Scientist: The target is a HEAT repeat domain-containing protein from Acidithiobacillaceae: MNHHYCPLCFAEIPIGVENCPACGRNIEAWERQTPYYDRLIWALKNPHSEVRMGAILSLANQNHAEAAGPLAECAMSYPVDVIQGLAVIRAIKNVPDSPEKVSALQGLSHHAAHAVRVAAEEALNTSTSLRLA

The starting nanobody is: QVQLVETGGGLVQPGGSLRLSCTASGFTFYNSLMYWVRQAPGKGLEWLSEIFTISGFTSYADSVKGRFTISRDNAKNTLYLQMNSLQPDDTAVYFCAKQEPPGSPGEPPRYYWGQGTQVTVSS

Predicted structure:
Amino acid sequence: MNHHYCPLCFAEIPIGVENCPACGRNIEAWERQTPYYDRLIWALKNPHSEVRMGAILSLANQNHAEAAGPLAECAMSYPVDVIQGLAVIRAIKNVPDSPEKVSALQGLSHHAAHAVRVAAEEALNTSTSLRLA
Amino acid sequence: QVQLVETGGGLVQPGGSLRLSCTASGFTFYNSLMYWVRQAPGKGLEWLSEIFTISGFTSYADSVKGRFTISRDNAKNTLYLQMNSLQPDDTAVYFCAKQEPPGSPGEPPRYYWGQGTQVTVSS
């Protein structure tokens, strides 16, 4: 992967640099030792919307219930990005049912964007975990 | 406002153990990348360990690998460093830290540090 930004500290860096000039970390070593799932979760905090969207779409395919909280936090941190918020809802819908998923969607029902609130409420109403006795 | 408060330092004999604590507030602890760092007298900062709070993945500097263990308790918003087999060259001020990613493109990252806790390893 070509890096215009350090994957750890998100500073702008020259392509192909071995050690980040801002944080000092060896980028290749960090990526080699840090699991892909953890790198995606961290990328949700990147200030560049294109990086965050890539992470959201990739997390939608990872089937990890624990991603629901970080995904919701990402959407809440960028209240004007409706496209990203809706992508977050779709990603959260794909994770296994859990209390974390319910809490994440409940938080998103308070999102600043009406479309995101509606999508979160619809996702809550279709959760199969609420039907079991 | 981010607050990090380290405790648990003290004087210990070589070969001894200590457990440091870092109590966090003012940010989403469970979804933060947390670090332990130290500064020996007259030396620069040395990164020791990091923990990803979601997965619990950890990593260590070679100087402490096998002797130190980073961990967390999300219910208490507390980060820990268990230090075993301490030697005199482990004497330092120990800090917990969090990285705050830039809020906007082009801004530099920021770091928040605690005030530190002194560890002294001496006969």

Every structure and binding outcome here is predicted rather than measured.

What happens with P105A, in the binder's CDR3?

Colleague: It is predicted to bind worse. The proline rests against the target's P47 and H48, and with alanine the binder has no reliable placement. The ring may supply both contact surface and loop rigidity. The starting sequence remains the working design.

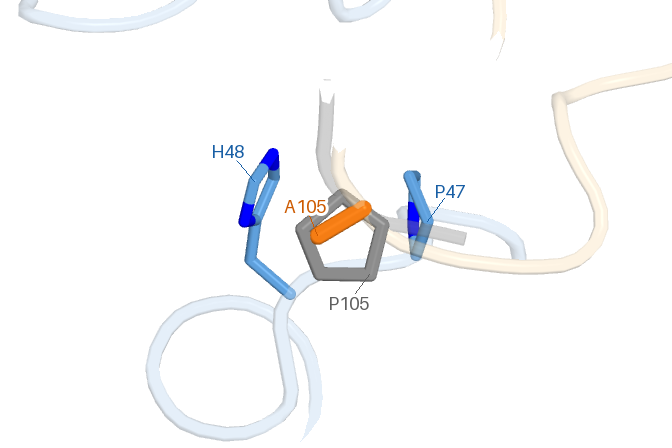
P105A near target P47 and H48, with the old side chain gray, the new one orange and target residues blue. The close-ups each come from a single predicted structure, whose polar contacts are dashed; the text goes by what most predictions agree on, which may be fewer bonds.

Scientist: What about I54V, in CDR2?

Colleague: That is expected to be a stronger binder. Isoleucine lies against the target's Y37, E66 and P70, and valine keeps those contacts while adding I41. The smaller branched side chain seems to settle more comfortably against these helices. This becomes the working design.

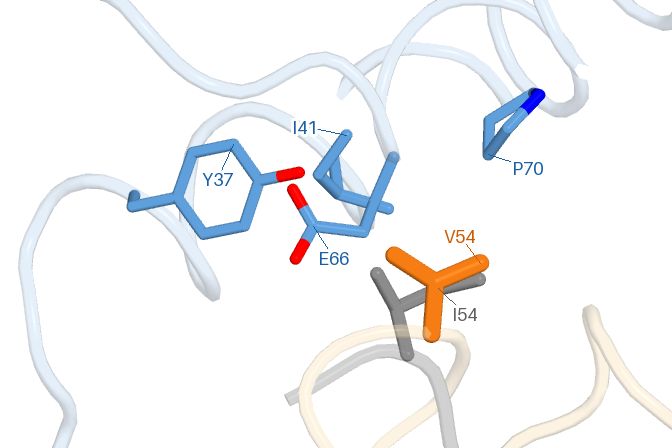
I54V among target residues Y37, I41, E66 and P70.

Scientist: With that in place, how does P105M fare?

Colleague: It is predicted to bind worse, so proline stays. Methionine still reaches the target's H48 but loses P47. A long, flexible side chain is apparently a poor substitute for a compact ring against this target loop.

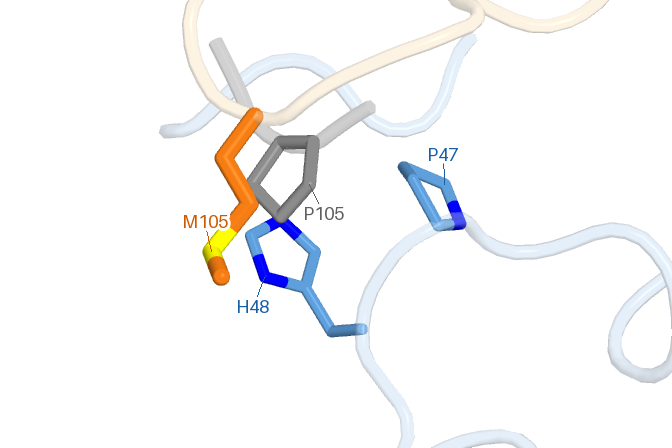
P105M beside the target's P47 and H48.

Scientist: The next step is F57K, in CDR2.

Colleague: The result is expected to be a much weaker binder. Phenylalanine covers the target's Q33, T34 and P35, whereas the lysine variant cannot be placed with confidence. Trading a flat ring for a flexible, charged chain probably removes useful packing.

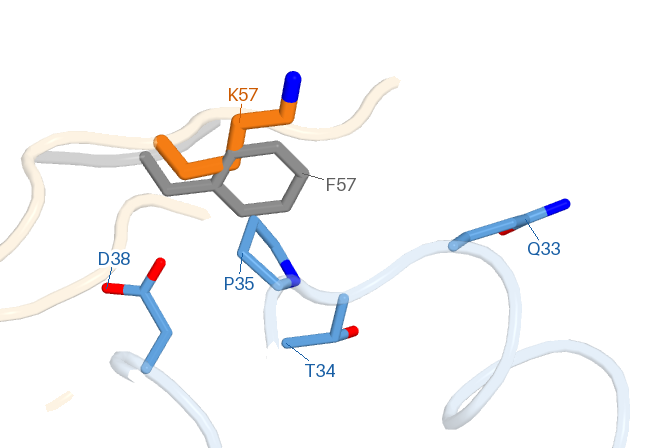
F57K laid onto the earlier design's pose, near target Q33, T34, P35 and D38.

Scientist: And N31A, in CDR1?

Colleague: It is predicted to bind far worse. The binder's N31 touches the target's P70 and E73, hydrogen-bonds to E73, and uses its backbone to bond to K45. With alanine, no dependable pose emerges. A methyl group cannot form hydrogen bonds, so the missing amide is a likely cause.

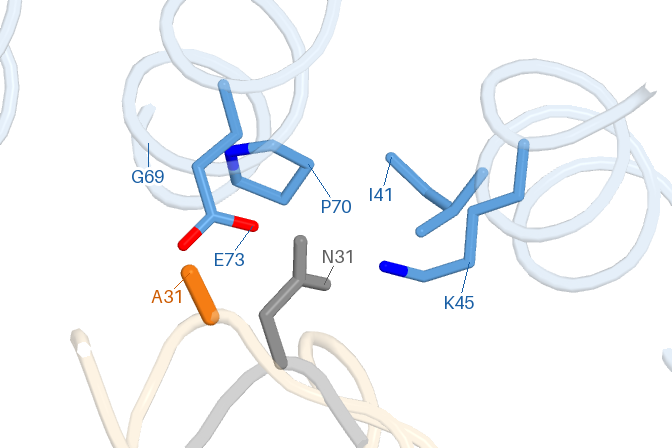
N31A with target residues I41, K45, G69, P70 and E73.

Scientist: What does L33D do in the same loop?

Colleague: That variant is expected to be a far weaker binder. Leucine leans on the target's W42, and with aspartate the binding arrangement becomes uncertain. Burying a charge against tryptophan would cost favorable interactions with water while giving up hydrophobic contact.

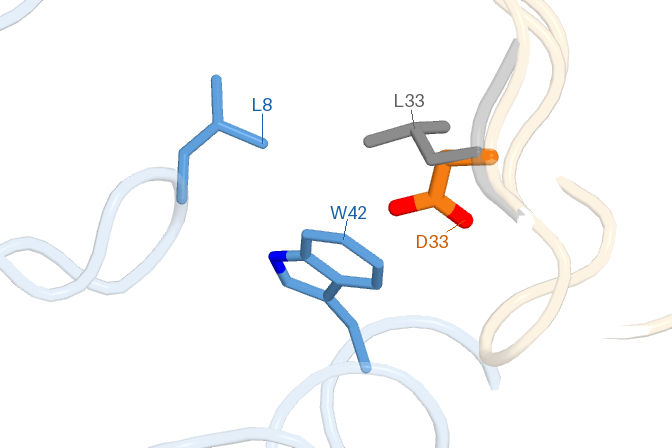
L33D overlaid on the earlier pose, beside target L8 and W42.

Scientist: How about F52E, in CDR2?

Colleague: It is predicted to bind much worse. The binder's F52 nestles against the target's W30, T34 and D38, and the glutamate variant finds no convincing fit. Losing the ring probably hurts, and an acid near D38 could add repulsion.

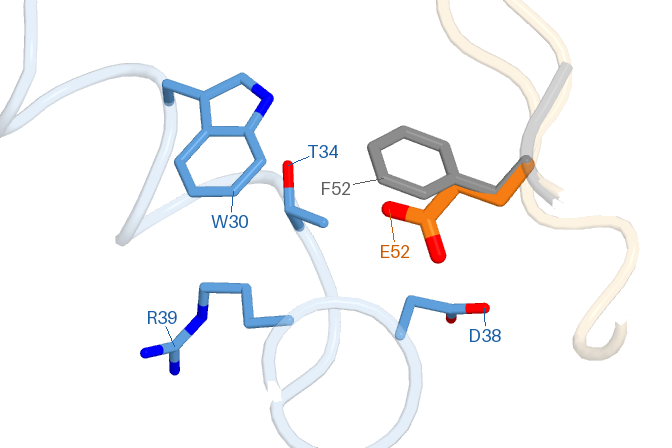
F52E on the earlier pose, with target W30, T34, D38 and R39.

Scientist: This step pairs F52I in CDR2 with P102F in CDR3.

Colleague: Together they are expected to make a much weaker binder. In the working design, F52 meets the target's W30, T34 and D38, while P102 meets its F10 and P47. The double mutant has no trustworthy pose. Removing the aromatic ring or replacing a small, rigid loop residue with a bulky one could each be responsible.

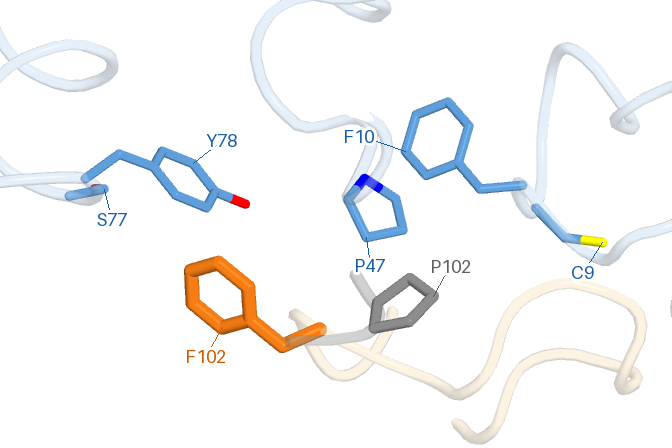
P102F on the earlier pose, near target C9, F10, P47, S77 and Y78.

Scientist: What about P105A again, now with V54 in the binder?

Colleague: Again it is predicted to bind worse. This time the complex is interpretable, and alanine only grazes the target's P47 and H48, where proline sits snugly. That supports the idea that the ring provides useful packing.

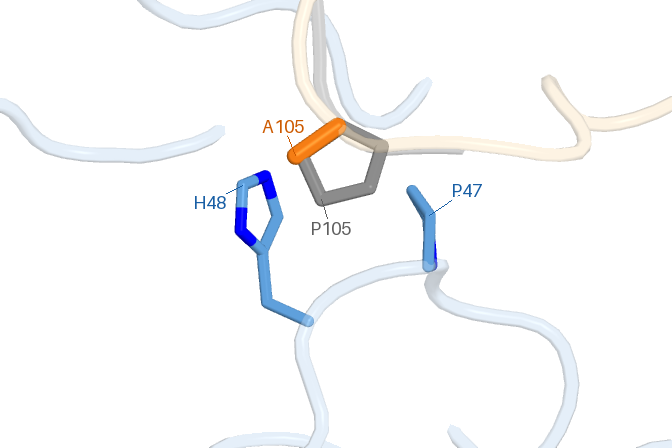
P105A next to target residues P47 and H48.

Scientist: And the mutation F52Y?

Colleague: It is expected to give a far weaker binder. Tyrosine adds only a hydroxyl to the ring facing the target's W30, T34 and D38, yet the binder can no longer be positioned reliably. The site may lack room or a hydrogen-bond partner for that group.

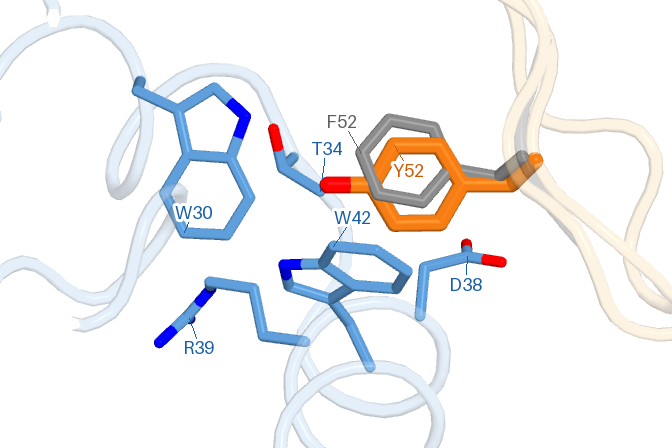
F52Y overlaid on the earlier pose, among target W30, T34, D38, R39 and W42.

Scientist: What comes of F57L?

Colleague: It is predicted to bind much worse. The ring's fit along the target's Q33, T34 and P35 gives way to an uncertain pose. Since leucine and lysine both fall short, hydrophobicity alone seems insufficient, and the broad aromatic face may be what matters.

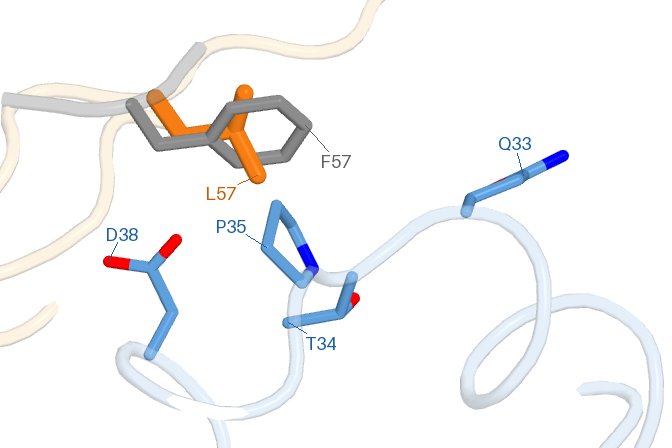
F57L alongside target Q33, T34, P35 and D38.

Scientist: How does S104R, in CDR3, compare?

Colleague: It is predicted to bind about as well as the working design. Serine and arginine both just brush the target's P47, so the extra length and charge appear to find little use. The mutation is not carried forward.

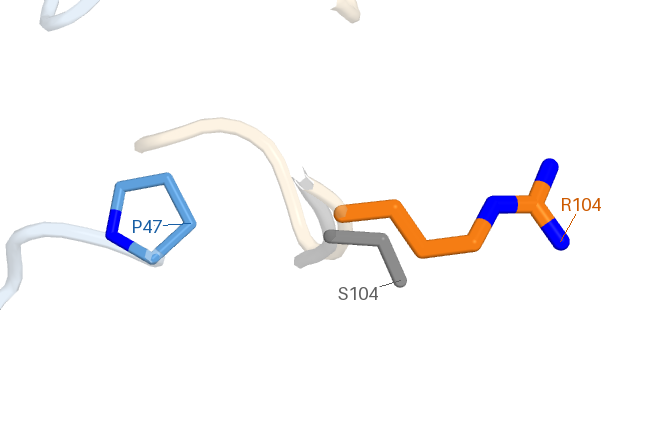
S104R near the target's P47.

Scientist: What does F52D give?

Colleague: It is expected to be a weaker binder. Aspartate removes the ring that contacts the target's W30, T34 and D38, and leaves the placement in doubt. The setback is smaller than with glutamate or tyrosine, a difference the contacts do not explain.

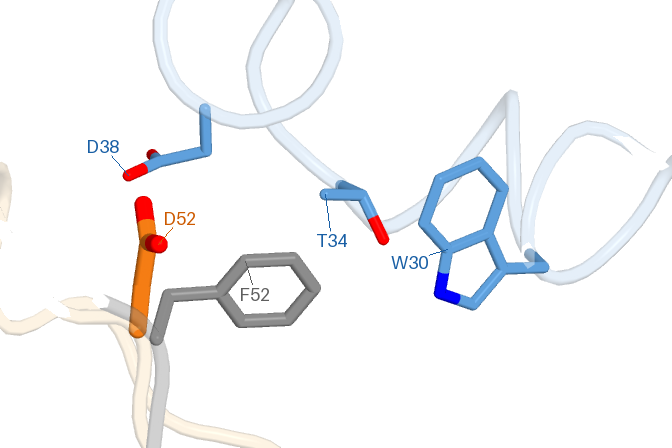
F52D laid onto the earlier pose, with target W30, T34 and D38.

Scientist: Suppose F52I comes with S104P.

Colleague: That pair is predicted to bind far worse, with no well-defined complex. The binder's F52 is well seated against the target's W30, T34 and D38, while S104 hardly reaches its P47. That makes F52I a suspect, but it never appears alone, and proline could also distort CDR3.

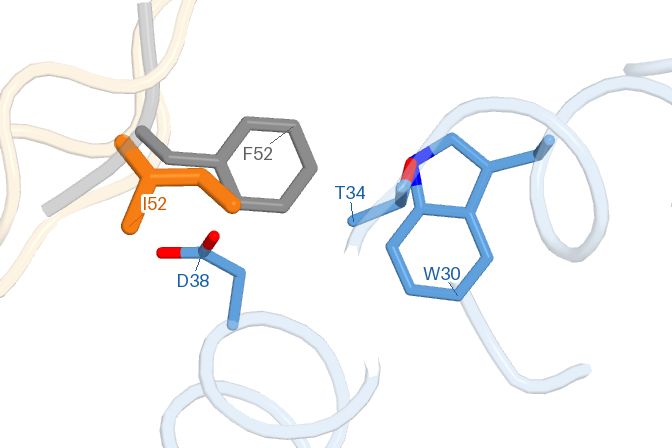
F52I facing target residues W30, T34 and D38.

Scientist: What about Y30K, in CDR1?

Colleague: A much weaker binder is expected. Tyrosine only skims the target's G69, P70 and E73, yet with lysine the pose becomes unreliable. Such light contacts do not explain the loss, though the ring might help shape CDR1. The working design still carries only I54V.

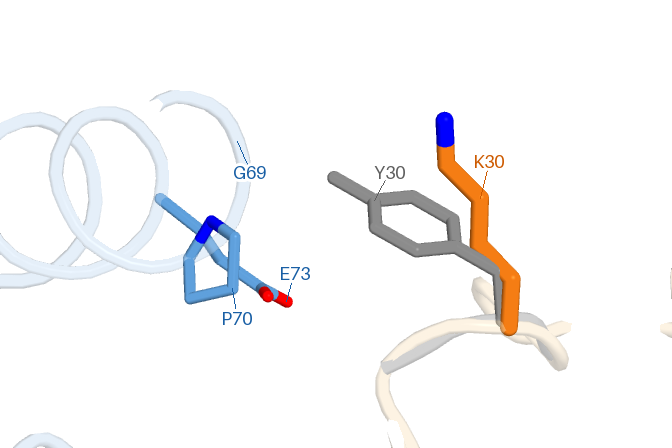
Y30K near target G69, P70 and E73.

Scientist: The next step combines Q99L and S104I, both in CDR3.

Colleague: The combination is predicted to bind better. The binder's Q99 hydrogen-bonds to the backbone of the target's L8 and touches C9 and W42. Leucine gives up that bond but packs against L8, C9 and W42, a largely nonpolar patch that plausibly suits it. The binder's I104, like the serine before it, scarcely meets the target's P47. The contacts point toward Q99L, but neither mutation is tested alone, so the gain belongs to the pair. Both enter the working design.

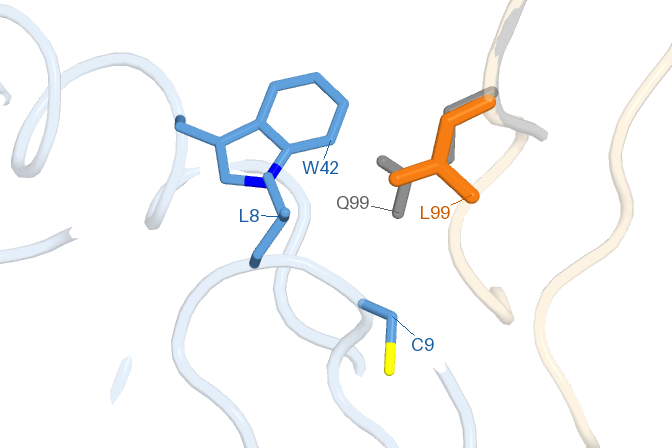
Q99L against target residues L8, C9 and W42.

Scientist: From there, what does V54L do in CDR2?

Colleague: It is predicted to bind worse. Leucine keeps the target's E66 and P70 but loses Y37 and I41. Valine branches right beside the backbone and leucine a carbon farther out. As isoleucine also trails valine, this spot seems to favor a short, compact branch. Valine stays.

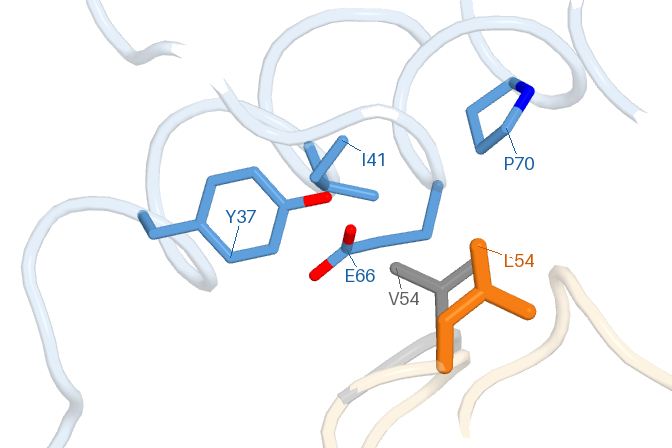
V54L among target Y37, I41, E66 and P70.

Scientist: And S55T, next door?

Colleague: That is expected to be a much stronger binder. Threonine keeps serine's hydrogen bond to the target's D38 and adds packing against Y37 and D38. Elsewhere, the binder's Y30 now rests on the target's G69 and hydrogen-bonds to its backbone. The binder's F52 also gains target W42, although V54 loses target Y37. The added methyl may fill a gap and subtly reseat the neighboring loops. The working design takes this mutation.

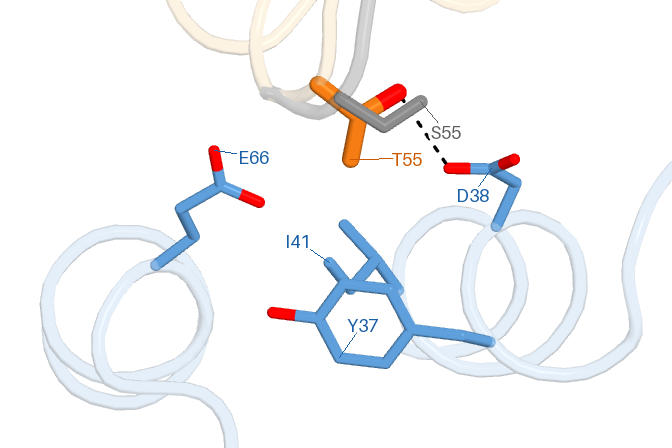
S55T with target residues Y37, D38, I41 and E66.

Scientist: Which design comes out best overall?

Colleague: The one carrying I54V, S55T, Q99L and S104I, which has a confidently modelled interface and is predicted to bind far better than the start: QVQLVETGGGLVQPGGSLRLSCTASGFTFYNSLMYWVRQAPGKGLEWLSEIFTVTGFTSYADSVKGRFTISRDNAKNTLYLQMNSLQPDDTAVYFCAKLEPPGIPGEPPRYYWGQGTQVTVSS

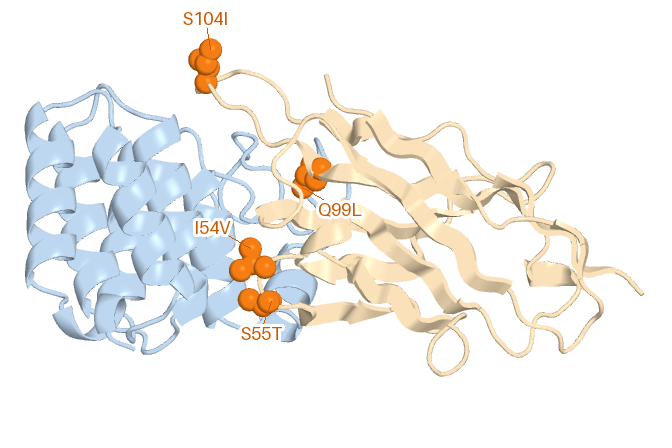
The final complex, with the target pale blue, the binder pale orange and side chains that differ from the start as orange spheres.

Scientist: So what does this target want from a binder?

Colleague: The predictions favor closely fitted packing supported by polar anchors. In CDR2, that means phenylalanine at 52 against the target's W30, T34, D38 and W42, and at 57 along its Q33 to P35. Between them, compact valine suits 54, and threonine at 55 offers both a hydroxyl for target D38 and extra packing surface.

In CDR1, they favor keeping Y30, the N31 amide facing target E73, and hydrophobic L33 on target W42. In CDR3, they favor P105 against target P47 and H48, and L99 by target L8 and W42, at least alongside I104. The binder's E50 forms a salt bridge with target R25, and its P101 and P102 cover target F10, though no step isolates their contributions.

The predictions argue against putting charges at binder positions 30, 33, 52 and 57, or replacing the proline at 105. Even the conservative mutations F52Y, F57L and V54L are predicted to bind worse, so side-chain shape appears to matter alongside chemical class.